# Design review: a nanobody against a bacterial sensory rhodopsin transducer

Target, the sensory rhodopsin transducer (possibly a single domain of it): MSNTSTSSAGKTRWYIADAYLPSCGRGETWEGHESVCVLNVGAADATLDFILYFDGREPIEIKGLKLPARSNRHIGMHKPEMLGGVEVPRDVPYGIEVASDQPVIVQYSRLDVTQPNFTLMTTIPYAE

Starting nanobody (VHH): EVQLVESGGGLVQAGGSLRLSCVASGIIVREYQIAWYRQPPGNERDWVATIWKDKRYYADSVKGRFTVSRDNAKNTLYLQMNSLEPEDTATYYCWDVNRNIWGQGTLVTVSS

Predicted starting complex, target first:
């Protein structure tokens, strides 16, 4: 099996246009949350920058998030400790740009538990 | 113009304490998310603590030793650092998350 960087999976820029961190809800087992899952199948550590875009205000830039080689991380947008200490406001529409210095694969998901029938959505964001 | 000015750094023995200040002008600290970061010699900046509204968040490496607080009347944030260790040696910065503005930093050196 080839393990060259020219054949590695992934892209370096990823965009989620429809991000929304729902309220925690009232669920006993599950809380509302939002996850940006990043997979680094490559041989080198990745450094990730998250840029958060809001309507009518300046973007928030979170730089230097580390993702080791050959690993996966589910970055919770509800967890400031995973976001360089930045708390994302709940119930506010926004967009997410993920920039990486290595090719990575990104998958976005959101769990909304504010309704009796919980809703989950997931998508593979636009990448280039 | 928005400015953040850190002060209170210095040389302290391991086990000691320091209180850093971040004085803001051009913004009202109560209304904005402000974070403390530190840059150890020869390394990148690491997150330390964040205060926003009534919420305070801490990096695992400082939990139980550091406390972030705010004095709205003085438009100032504080970082109380207790039980200091040599690994806490760094230049400490405050960061206005919303405007992406950094202070100039204050150096803390913890001797063994």
């Amino acid at each position: 099996m080839s393990n060259t960087s020219t054949s590695s999976a992934g892209k370096t820029r990823w965009y989620i246009a429809d991000a929304y961190l729902p309220s925690c809800g009232r669920g006993e087992t599950w809380e509302g949350h939002e996850s940006v899952c990043v997979l680094n199948v490559g041989a080198a550590d990745a450094t990730l920058d998250f840029i958060l875009y809001f309507d009518g205000r300046e973007p928030i830039e979170i730089k230097g998030l580390k993702l080791p080689a050959r690993s996966n991380r589910h970055i919770g947008m509800h967890k400031p400790e995973m976001l360089g200490g930045v708390e994302v406001p709940r119930d506010v529409p926004y967009g997410i740009e993920v920039a990486s210095d290595q090719p990575v694969i990104v998958q976005y998901s959101r769990l909304d538990v504010t309704q009796p029938n919980f809703t989950l959505m997931t998508t593979i964001p636009y990448a280039e | 113009e928005v400015q953040l000015v850190e002060s209170g750094g210095g040389l302290v023995q391991a086990g000691g304490s320091l209180r850093l200040s971040c004085v803001a002008s051009g913004i009202i600290v109560r209304e904005y998310q402000i974070a403390w970061y530190r840059q150890p010699p020869g390394n990148e900046r690491d997150w330390v603590a964040t205060i926003w509204k009534d919420k305070r968040y801490y990096a695992d490496s400082v939990k139980g030793r550091f406390t972030v607080s705010r004095d709205n009347a003085k438009n100032t944030l504080y970082l109380q650092m207790n039980s200091l260790e040599p690994e806490d040696t760094a230049t400490y910065y405050c960061w206005d998350v919303n405007r992406n503005i950094w202070g100039q930093g204050t150096l803390v050196t913890v001797s063994s």

The site comprised target strand residues I60, E61 and K66, helical residues P80 and E81, and loop residues E58, G84, G85, V86 and E87. The nanobody met it with all three CDRs and with framework residues Y37, E44 and W47. Numbering is sequential along each chain and follows no antibody scheme.

All structures and effects on binding described here were computed, and none was measured. Each candidate added one mutation to the baseline, the best design up to that point, and the mutation was kept only if predicted binding improved.

## V97→S

Binder V97, in CDR3, rested against the target's I60 and V86. Replacing it with serine greatly reduced predicted binding, and the candidate could not be placed reliably on the target. A small polar hydroxyl was probably a poor substitute for valine's methyl groups beside these hydrophobic side chains.

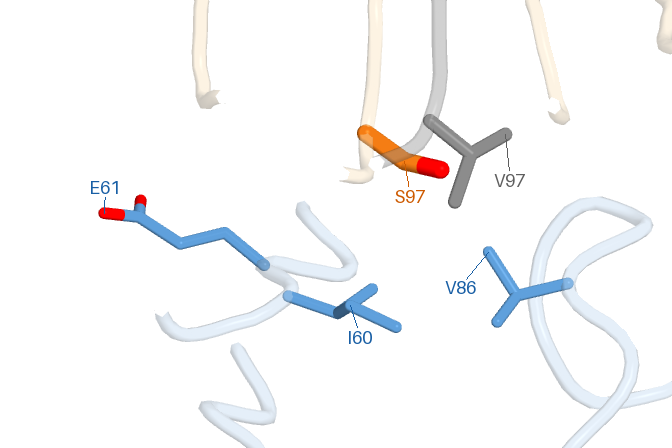
V97→S with target I60, E61 and V86, showing the old side chain in gray, the new one in orange and target residues in blue. Each close-up shows one of several predicted models, with close polar atoms joined by dashes; only those that persist from model to model count as bonds in the text.

## N100→T

N100, also in the binder's CDR3, had no consistent contact with the target. Threonine here was predicted to diminish binding sharply, leaving the binding mode uncertain. The contacts did not explain this, although a β-branched residue may have disturbed the loop's shape.

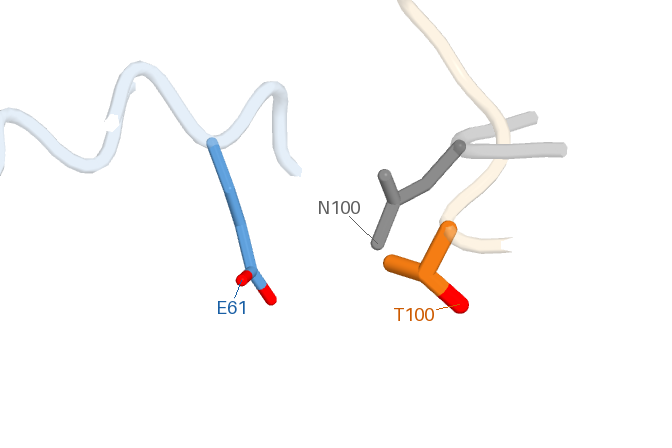
N100→T, superimposed on the baseline pose, with target E61.

## K55→Y

In the binder's CDR2, K55 formed a salt bridge with target E87. With tyrosine in its place, predicted binding was greatly reduced and no dependable pose emerged. Tyrosine can donate a hydrogen bond but has no positive charge, so the lost ion pair was the likely cause.

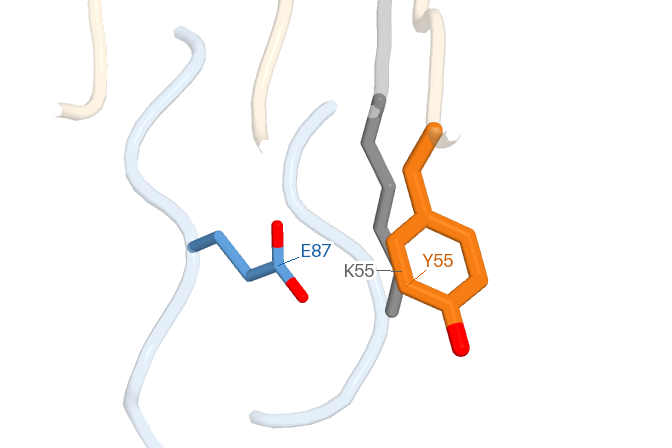
K55→Y with target E87.

## Y57→F

Binder Y57, in CDR2, lay against target P80 and E87 and hydrogen-bonded to E87. Phenylalanine, which lacks only the hydroxyl, reduced predicted binding. The ring stayed against P80, but both the packing and the hydrogen bond with E87 disappeared. This suggested that the ring sufficed for the proline, while the hydroxyl secured the glutamate.

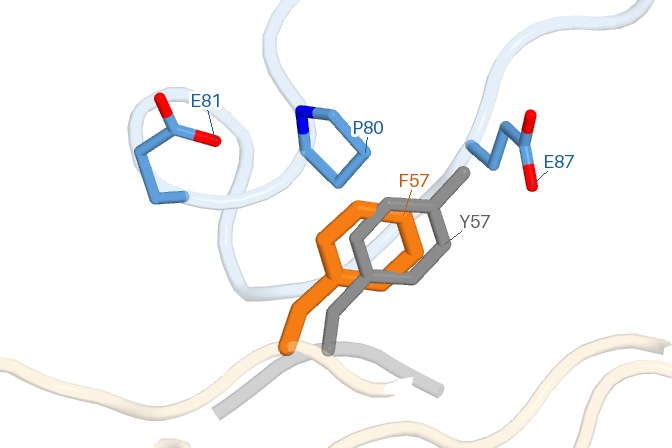
Y57→F with target P80, E81 and E87.

## W95→M

The binder's W95, at the base of CDR3, leaned on target V86. Methionine was predicted to diminish binding severely, and the complex had no well-defined arrangement. Though hydrophobic, its slim, flexible chain presumably could not replace the broad, rigid face of the indole.

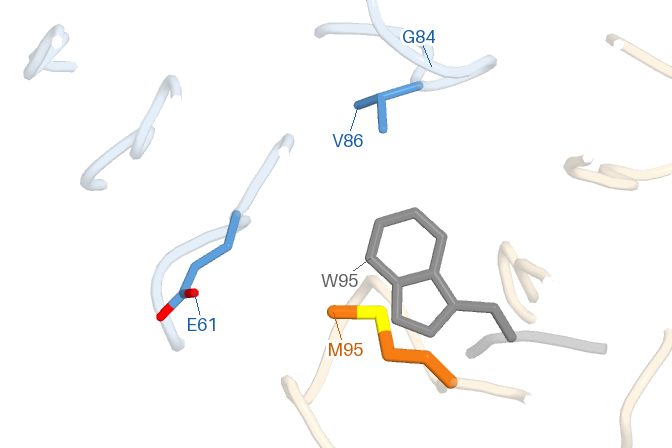
W95→M with target E61, G84 and V86.

## Q33→S

From CDR1, binder Q33 nestled against target V86 and E87 and hydrogen-bonded to the E87 backbone. Predicted binding was greatly reduced by the change to serine. The candidate's position on the target became unclear, plausibly because serine was too short to reach that backbone or cover the neighboring side chains.

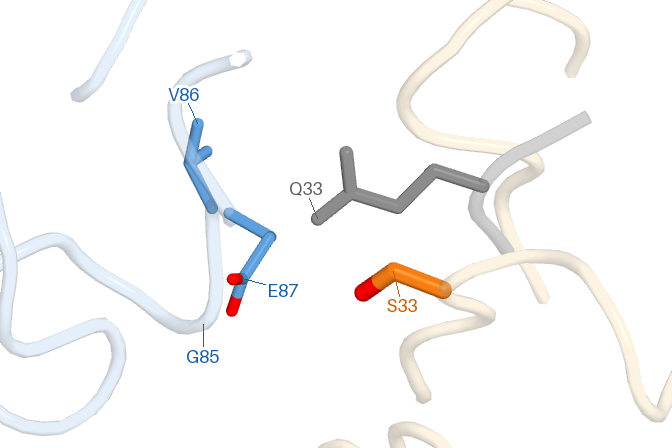
Q33→S with target G85, V86 and E87.

## V97→L

Here binder V97, the partner of target I60 and V86, became leucine, which is also hydrophobic but one carbon larger. The mutation was predicted to diminish binding strongly and gave no trustworthy pose. Hydrophobicity alone apparently did not suffice: leucine branches farther from the backbone and may not have fitted the space valine filled.

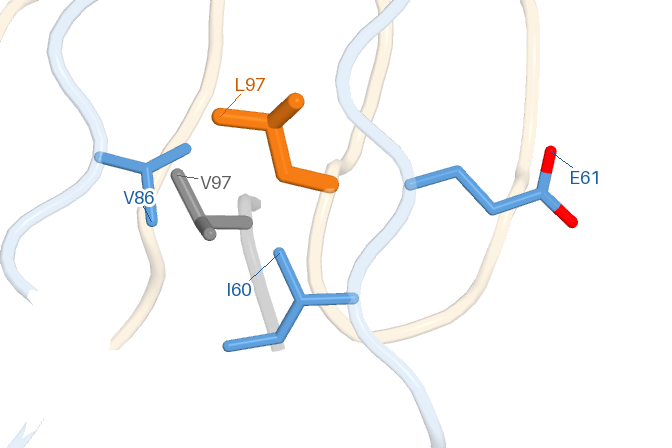
V97→L with target I60, E61 and V86.

## T50→N

Binder T50, in CDR2, sat against target G85 and hydrogen-bonded to its backbone. Asparagine greatly reduced predicted binding, and the nanobody's orientation was left unresolved. Glycine lets a partner come very close to the main chain, and the longer amide probably could not reproduce threonine's short-range bond there.

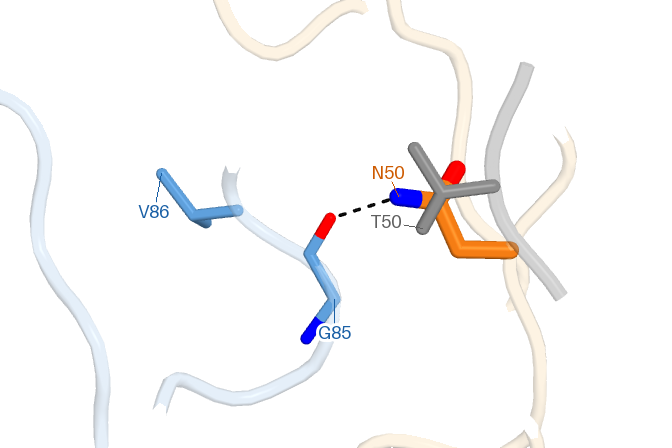
T50→N with target G85 and V86.

## N98→D

N98, in the binder's CDR3, only grazed target E58 and I60. With aspartate, predicted binding was essentially unchanged, so the baseline kept N98. The new carboxylate formed a salt bridge with target R57. Its benefit may have been offset by the cost of stripping water from the charges, or by the acidic target E58 nearby.

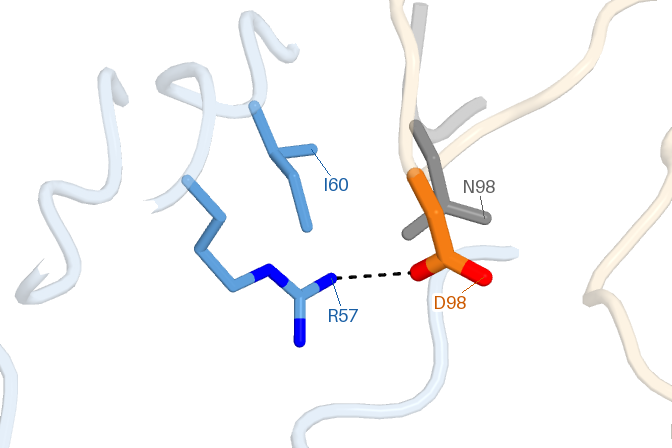
N98→D with target R57 and I60.

## V97→H

This candidate put histidine in place of binder V97, against target I60 and V86. Predicted binding was reduced. The pose shifted, with H97 still touching V86 but exchanging the I60 contact for hydrogen bonds to the backbone of target E61, including one from its own backbone.

Elsewhere, binder Y37 switched its hydrogen bond from the backbone of target G84 to that of K63, and binder D46 gained a salt bridge with target K66. Binder Q33 no longer packed against E87, binder T50 lost its bond to G85, and binder E44 came close to the like-charged target D101. The imidazole seemed to be accommodated by moving the whole nanobody, and the new bonds apparently did not compensate for the loosened hold on the target loop.

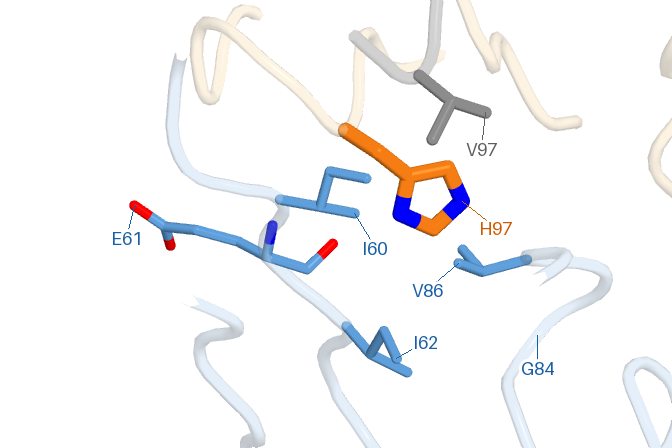
V97→H with target I60, E61, I62, G84 and V86.

## T50→H

Binder T50, which packed and hydrogen-bonded at target G85, was changed to histidine. This was predicted to diminish binding markedly, and no reliable complex was obtained. Histidine can form hydrogen bonds, but its ring was probably too bulky so near the target backbone.

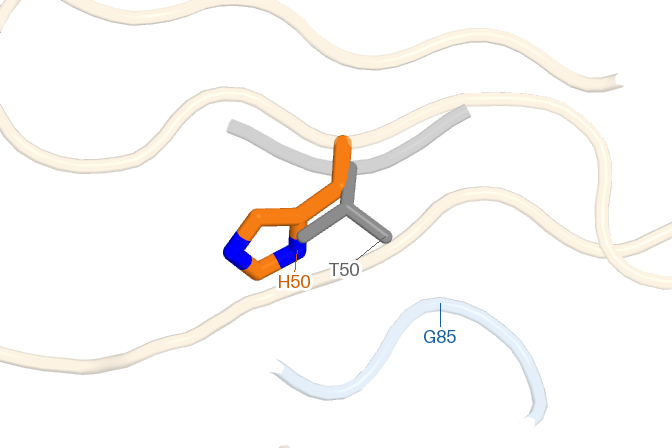
T50→H, overlaid on the baseline pose, with target G85.

## V97→A

Alanine trimmed away the methyl groups of binder V97, the residue lying against target I60 and V86. Predicted binding was reduced, though less than with serine or leucine. A97 only brushed those target residues. It probably left the space underfilled while avoiding both serine's polarity and leucine's bulk.

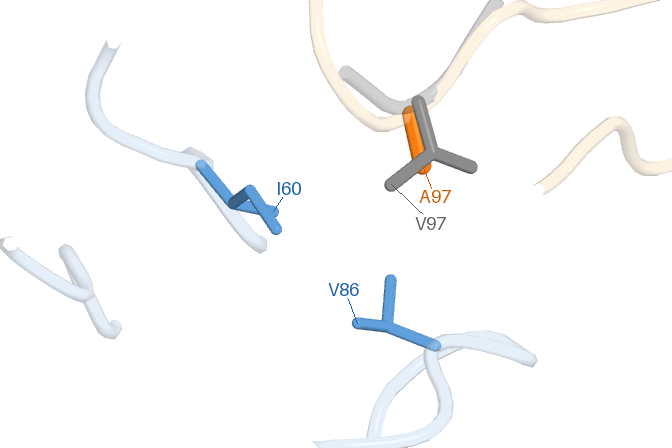
V97→A with target I60 and V86.

## T50→Y

Tyrosine replaced binder T50, whose hydroxyl-bearing side chain met the backbone of target G85. Predicted binding was greatly reduced, again without a settled pose. Tyrosine retained a hydroxyl but carried it at the far end of a large ring. Together with asparagine and histidine, this pointed to little room for anything larger than threonine.

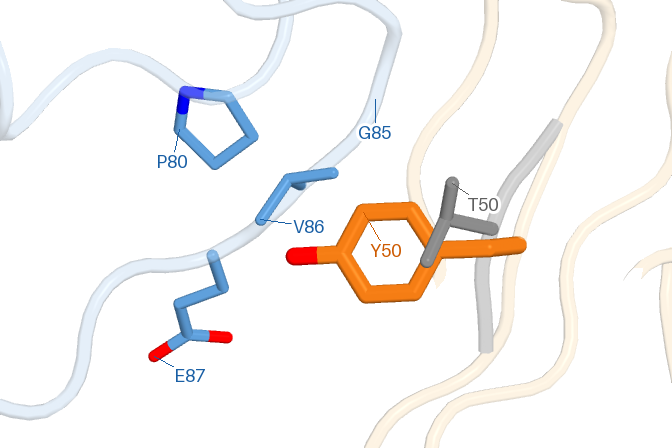
T50→Y, laid onto the baseline pose, with target P80, G85, V86 and E87.

## K55→V

Binder K55, the salt-bridge partner of target E87, became valine. The mutation was predicted to diminish binding steeply, and the candidate lacked a credible docking position. Since a large aromatic and a small aliphatic residue fared alike, their shared lack of positive charge was the simplest explanation.

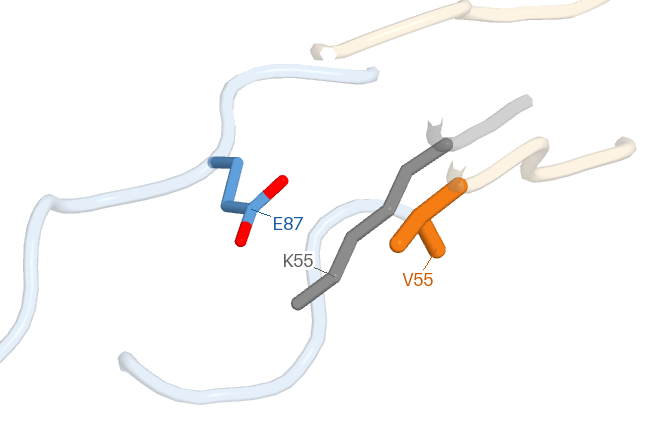
K55→V with target E87.

## R99→K

R99, in the binder's CDR3, made no lasting contact with the target. Lysine, which keeps the charge with a smaller end group, improved predicted binding, and this candidate became the baseline. K99 did not engage the target consistently either, so the contacts offered no explanation. An indirect effect on CDR3 conformation was one possibility.

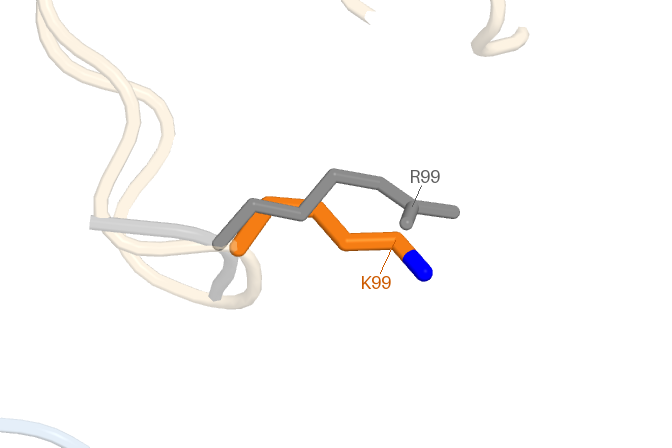
R99→K, with no target residue near enough to be drawn.

## Q33→N

On the baseline carrying K99, asparagine shortened binder Q33, which touched target V86 and E87 and bonded to the E87 backbone. Predicted binding was greatly reduced, and the pose became uncertain. The amide was preserved and only a methylene removed, so, as with serine, insufficient reach was the likely problem.

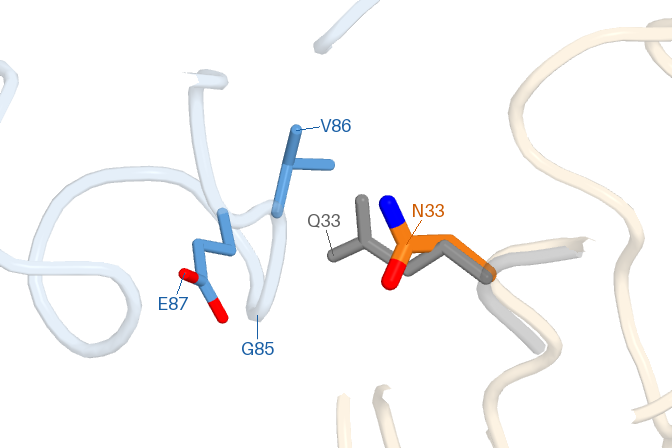
Q33→N, superimposed on the baseline pose, with target G85, V86 and E87.

## Y32→H

Binder Y32, next to Q33 in CDR1, had no regular contact with the target. Histidine, introduced alongside K99, was predicted to boost binding and was carried forward. H32 likewise formed no persistent contact, leaving the gain unexplained. The smaller ring may have subtly altered how CDR1 presented Q33.

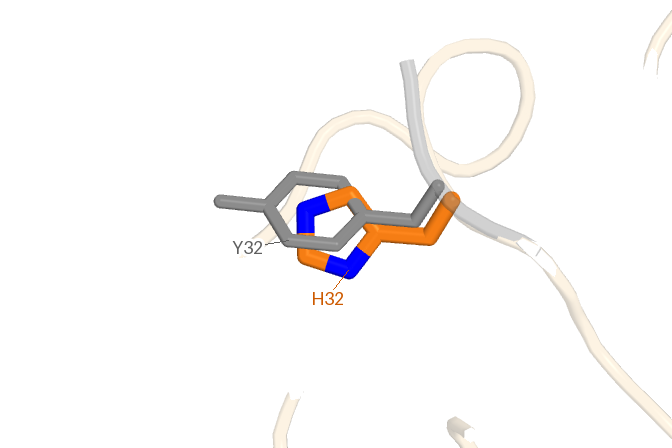
Y32→H, with no target residue close enough to be shown.

## The resulting design

The best design combined R99→K and Y32→H: EVQLVESGGGLVQAGGSLRLSCVASGIIVREHQIAWYRQPPGNERDWVATIWKDKRYYADSVKGRFTVSRDNAKNTLYLQMNSLEPEDTATYYCWDVNKNIWGQGTLVTVSS

Its predicted binding was greatly improved over the starting nanobody, and the interface was modelled with moderate confidence. The contacts were nearly those of the start, except that binder W95 also touched target E61, and binder Y57 kept its hydrogen bond to E87 without packing against it.

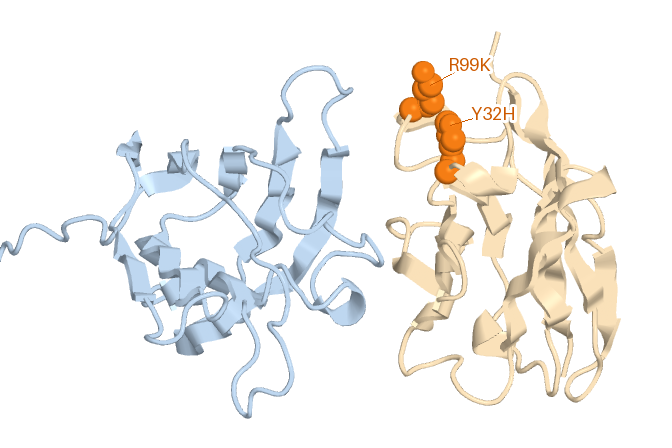
The whole final complex, with the target in pale blue, the binder in pale orange and the side chains that differ from the start as orange spheres.

## What this target wants from a binder

The predictions favored a closely fitted hold on the target's G84–E87 loop. Target E87 was best served by a positive charge at binder position 55, a tyrosine hydroxyl at 57 and a glutamine at 33 long enough to reach its backbone. Target G85 suited a compact hydrogen-bonding residue, threonine, at binder position 50. The hydrophobic patch of target I60 and V86 favored valine at binder position 97, with a broad tryptophan at 95 also covering V86.

Other binder residues supported the modelled interface but were never mutated, so their importance remained untested. Y37 bonded to the backbone of target G84, E44 paired with K66, W47 covered E81, G84 and G85, and W52 lay against E87.

The predictions argued against enlarging binder residue 50, shortening 33, neutralizing 55, removing the hydroxyl at 57, slimming 95 or departing from valine's size and shape at 97. An extra salt bridge from binder position 98 brought no net gain. The favored changes, lysine at 99 and histidine at 32, lay in the CDRs but outside steady contact with the target. Such positions merit exploration one at a time, since N100→T was of the same kind and sharply reduced predicted binding.